# Mutating a minibinder against a Sebaldella DUF3224 protein

The surface this binder covers on its target, a DUF3224 domain-containing protein from Sebaldella, combines an exposed stretch of strand, neighbouring hydrophobic side chains, several loops and a small piece of helix. The 70-residue minibinder meets it with its second and third helices. All structures and outcomes here are computational predictions, with no experimental check.

Target sequence: MNKTTLEVLSWDEPLIEDFSAENAVNIAKAKYKSTGWMRGTFTSVYLIHYTIYNPQKLHEVRSTFTGYTIFSGIINGKAGSITFLETGEHSKNSLISSLSIKPEAATNDFMGLEGSGKYTFENGQIILITEF

Starting binder: MKKKKTRAEILLELAEELAEEYKGGGLTEEEAYKKFSEFAADDDDDDDDDTISPHELFHAMSRFQRRIEQ

Mutations are always in the binder, and target residues are labelled as such. Each trial is built on and compared with the reference, meaning the best design so far.

## Trial 1: K2P and T51K

Here's my read on K2P with T51K: probably a gain in predicted affinity. Both positions sit in loops, with no stable target contact before or after. Elsewhere, binder E56 stops packing on target H59. The contacts don't explain the gain, but both mutations enter the reference.

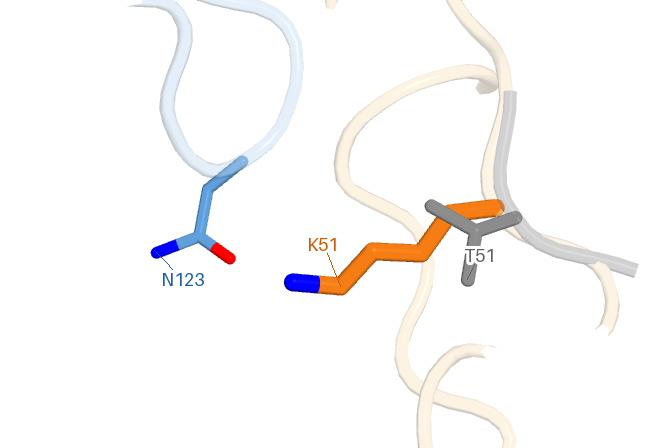
T51K near target N123, with the old side chain gray, the new one orange and target residues blue. Each close-up shows one of several predicted models, with close polar atoms joined by dashes; a bond that most other predictions lack is treated as absent in the text.

## Trial 2: K34M, H55L and E69L

Trying K34M, H55L and E69L, predicted binding drops sharply. In the reference, binder K34 forms a salt bridge with target E7, while H55 touches target V61 and H90 and hydrogen-bonds to target S63. The new side chains can form neither polar link, which may outweigh removing binder E69's negative charge beside target D12. The variant has no reliable placement and is discarded.

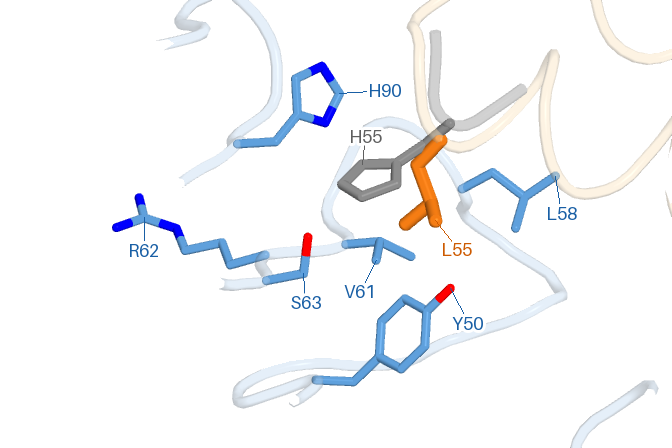
H55L overlaid on the reference pose, near target V61, S63 and H90.

## Trial 3: A41Y and E56W

Introduced together, A41Y and E56W are predicted to impair binding severely. Binder A41, on helix 2, rests against target N123, and E56, on helix 3, against target L58. Two large aromatics may crowd these spots, though the resulting pose is too uncertain to tell.

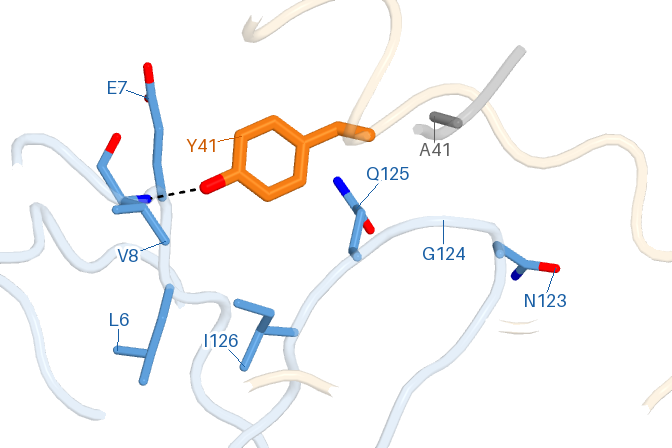
A41Y with target N123, G124, Q125 and I126.

## Trial 4: A40G, K51W and F58Y

My read on A40G, K51W and F58Y: probably a large loss in computed affinity. Binder A40 only grazes target N123 and G124, and K51 has no lasting contact, but F58 packs against target W11 and I126. Tyrosine brings a hydroxyl to that greasy patch, and glycine may loosen helix 2. No dependable pose emerges to separate these explanations.

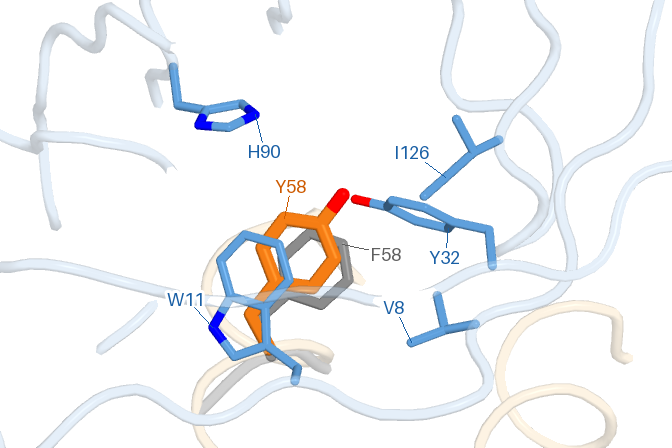
F58Y with target V8, W11 and I126.

## Trial 5: I52V, S53A and F58R

With I52V, S53A and F58R, binding falls steeply, per the model. Binder loop residues I52 and S53 merely brush target F121, with S53 also near target K92. My suspect is arginine, which puts a charge where the phenyl ring meets target W11 and I126. The docking is unresolved, so that remains an inference.

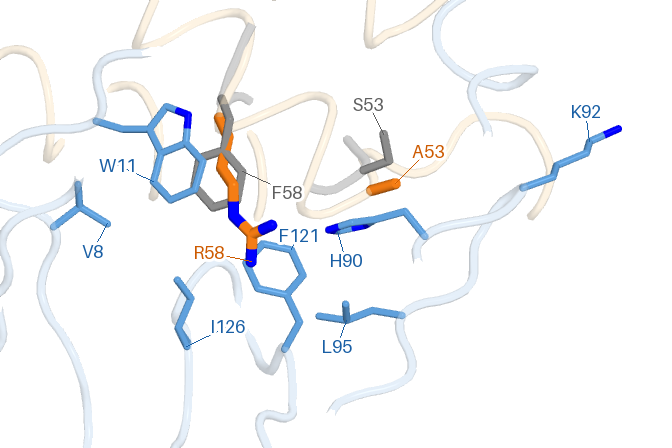
F58R and S53A with target W11, K92, F121 and I126.

## Trial 6: S37N and A40S

In this binder, S37N and A40S are predicted to improve binding. Both original helix 2 residues hardly reach target G124. Now N37 packs on target E7 and V8 and hydrogen-bonds to the V8 backbone, while S40 hydrogen-bonds to the target G124 backbone. Compact polar side chains seem to suit these exposed main-chain groups.

Binder S62 also gains a hydrogen bond to the target E13 backbone, while A41 loses contact with target N123. Both mutations carry forward.

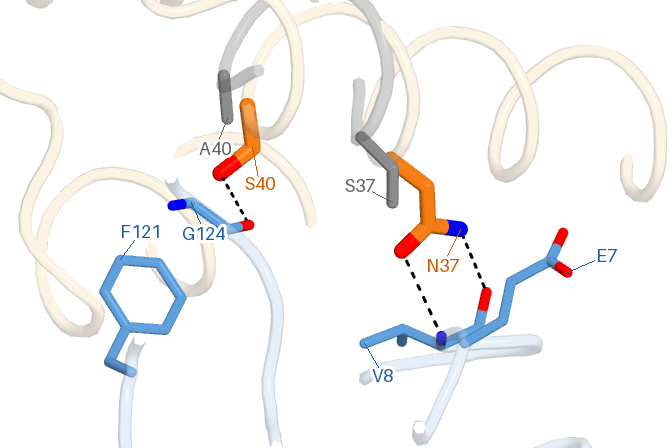
S37N and A40S with target E7, V8 and G124.

## Trial 7: N37D, S40K and L57I

Here's my read on N37D, S40K and L57I: a prediction of much weaker binding, with no settled pose. Aspartate lacks the amide donor of binder N37 and adds negative charge near target E7. Lysine is far longer than the serine that bonds to target G124, and isoleucine reshapes binder L57's contact with target F121. Any of these could contribute.

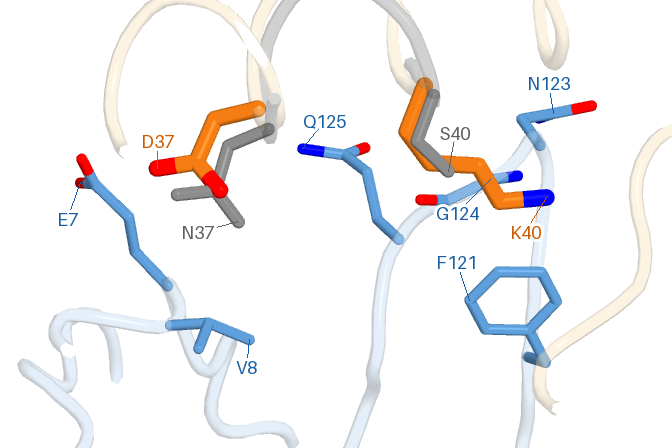
N37D and S40K overlaid on the reference pose, near target E7, V8 and G124.

## Trial 8: E56R and F58M

Trying E56R with F58M, modelled binding drops a long way. In the reference, binder E56 packs on target L58 and H59 and hydrogen-bonds to the latter's backbone. Arginine reverses its charge, while methionine replaces the flat ring against target W11 and I126 with a flexible chain. The variant finds no convincing position.

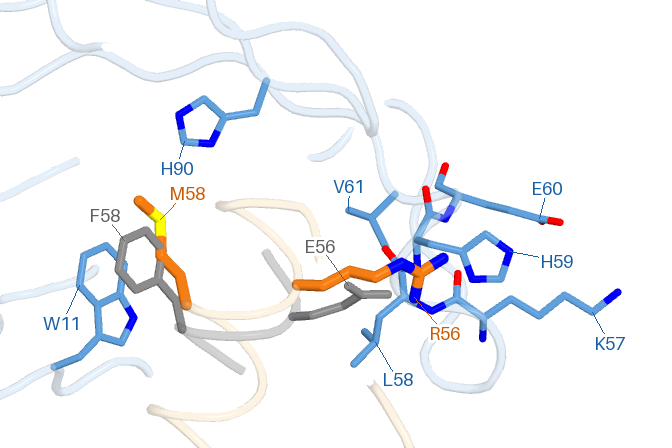
E56R and F58M overlaid on the reference pose, near target W11, L58 and H59.

## Trial 9: K34A and M61N

Once introduced, K34A and M61N are expected to weaken binding greatly. Binder K34 now only skims target E7, whereas M61 lies against target V8 and W11. A short polar asparagine would cover those hydrophobic groups poorly, making it the likelier culprit, though there is no trustworthy pose to inspect.

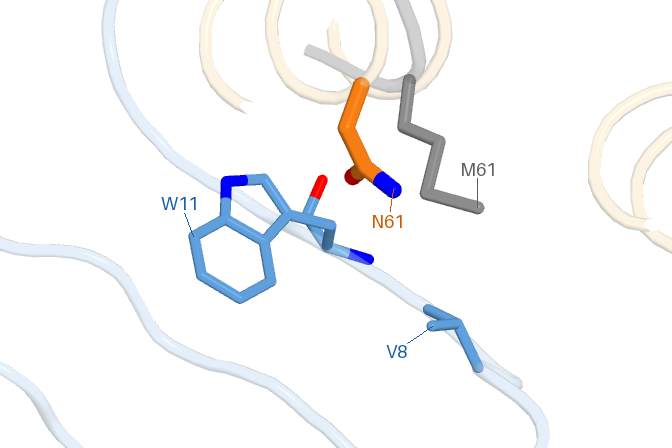
M61N overlaid on the reference pose, beside target V8 and W11.

## Trial 10: N37R and R66K

My read on N37R and R66K: probably a major loss in predicted affinity. Binder R37 keeps asparagine's contacts with target E7 and V8, backbone hydrogen bond included. K66 still touches target L15 but loses the salt bridge to target D12 and the hydrogen bond to the target E13 backbone. Arginine's longer reach and multiple donors may matter there, beyond charge alone. Binder E56 also slips off target L58.

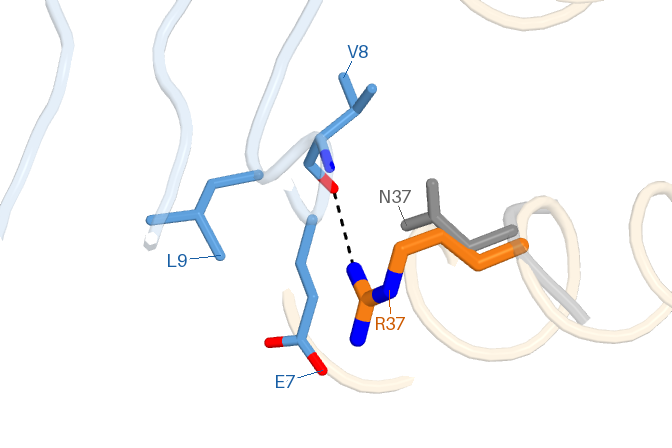
N37R with target E7, V8 and L9.

## Trial 11: Y33W and I52V

With Y33W and I52V, binding declines heavily, per the model. Binder Y33 lies along target V8, L9 and S10 and hydrogen-bonds to the target W11 backbone. Tryptophan adds packing on W11 but bonds to the L9 backbone instead. Binder V52 grazes target F121, as isoleucine does. The shifted hydrogen bond may matter, but the contacts hardly explain so large a loss.

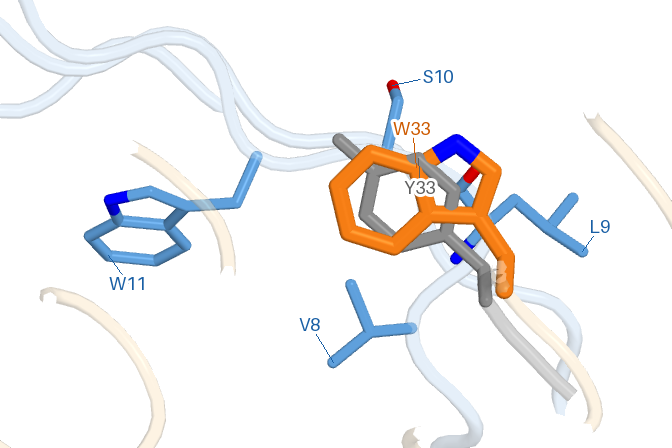
Y33W with target V8, L9, S10 and W11.

## Trial 12: D48P, P54A and H55F

Together, D48P, P54A and H55F are predicted to strengthen binding. Binder F55 keeps histidine's packing on target V61 and H90 and adds target Y50, Y53 and L58. Hydrogen bonds to target V61 and S63 disappear, and one forms from the binder backbone to target H90. A phenyl ring plausibly fills this largely hydrophobic pocket better than histidine or the leucine of trial 2.

Binder A54 adds target L95 to proline's contact with target F121. P48 gives up a faint contact with target K92, and binder S62 stops packing on target E13. All three mutations join the reference, and the credit can't be divided.

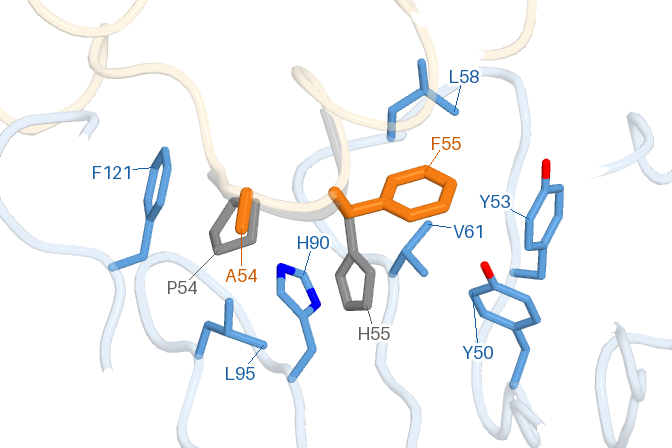
H55F and P54A with target Y50, Y53, L58, V61, H90, L95 and F121.

## Trial 13: Q65A and E69D

Here's my read on Q65A and E69D: probably a far lower predicted affinity. Alanine removes most of the binder side chain that packs on target D12, and aspartate retains the like charge close to that residue. The binder's placement becomes uncertain, a bigger effect than these contacts readily explain.

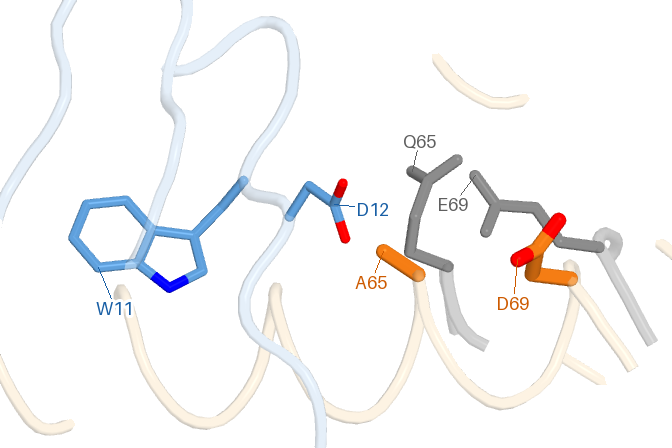
Q65A and E69D with target W11 and D12.

## Trial 14: A54G and E56K

Trying A54G with E56K, predicted binding plunges, leaving no credible pose. Glycine removes the binder methyl touching target L95 and F121 and may destabilize helix 3. Lysine reverses the charge facing target L58 and H59 and cannot accept a hydrogen bond as glutamate does.

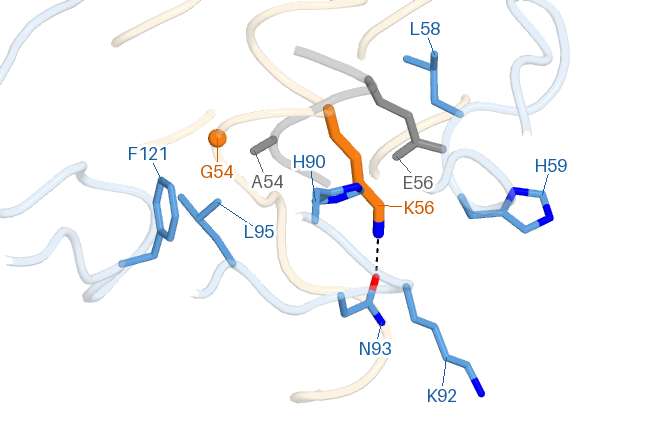
A54G and E56K with target L58, H59, L95 and F121.

## Trial 15: E29S, M61F and R66Y

Added to the reference, E29S, M61F and R66Y are predicted to damage binding badly. Binder E29 is marginal, just reaching target S10. Phenylalanine may fit target V8 and W11 less well than pliable methionine, and tyrosine cannot form arginine's salt bridge to target D12. No clear binding arrangement remains.

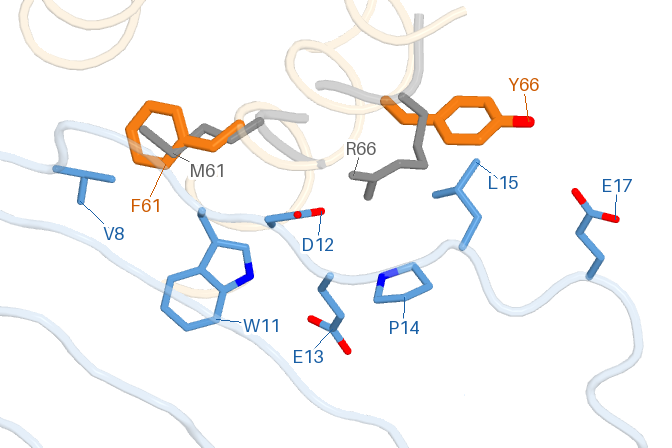
M61F and R66Y with target V8, W11, D12, E13 and L15.

## Trial 16: Y33K, N37Y and E56R

My read on Y33K, N37Y and E56R: probably a steep loss in modelled affinity. The first two replace binder side chains that hydrogen-bond to the backbone of target W11 and V8, and the third again reverses the charge beside target H59. With three anchors altered and no reliable pose, I can't single one out.

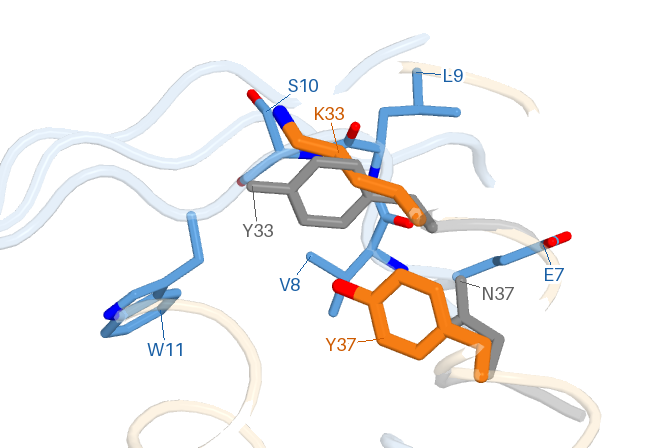
Y33K and N37Y overlaid on the reference pose, along target E7 through W11.

## Trial 17: Y33M and R63S

With Y33M and R63S, modelled binding falls substantially. Binder M33 touches only target L9, losing tyrosine's wider packing and its hydrogen bond to target W11. Binder S63 no longer reaches target L15.

Binder S62 and Q65 gain hydrogen bonds to the target W11 backbone, but S62 loses its earlier bond to that residue, Q65 leaves target D12, and binder E56 leaves target H59. The new bonds apparently don't compensate.

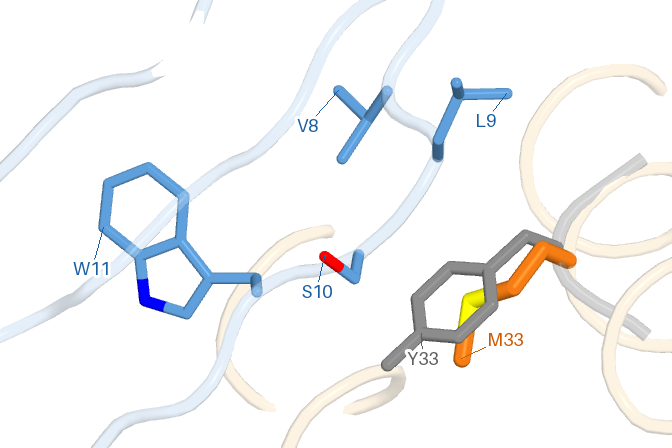
Y33M with target V8, L9, S10 and W11.

## What this target wants from a binder

The best design comes from trial 12 and carries K2P, S37N, A40S, D48P, T51K, P54A and H55F. Its interface is modelled with confidence, and it is predicted to bind far better than the starting binder.

Final binder: MPKKKTRAEILLELAEELAEEYKGGGLTEEEAYKKFNEFSADDDDDDPDDKISAFELFHAMSRFQRRIEQ

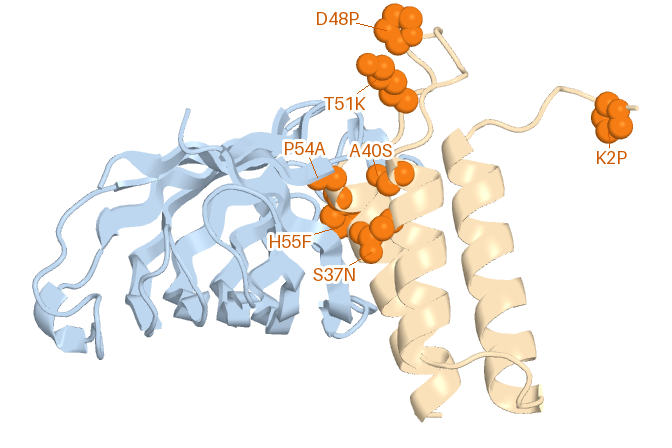
The final complex, with the target pale blue, the binder pale orange and side chains that differ from the start as orange spheres.

Every trial combines mutations, so single-position preferences are inferences. On binder helix 2, the predictions favor side chains that hydrogen-bond to the target's backbone: Y33 to W11, N37 to V8 and a small S40 to G124.

On helix 3, they favor hydrophobic packing: F55 in the pocket around target Y50, V61 and H90, A54 and L57 on target F121, and F58 and M61 against target W11. Around that core, they favor binder E56 beside target H59, S62 bonded to target W11, R63 on target L15, and Q65 and R66 at target D12.

The predictions argue against polar replacements at binder positions 58 and 61, positive or bulky residues at 56, glycine in the contact helices, and seemingly conservative swaps such as Y33W, F58Y and R66K.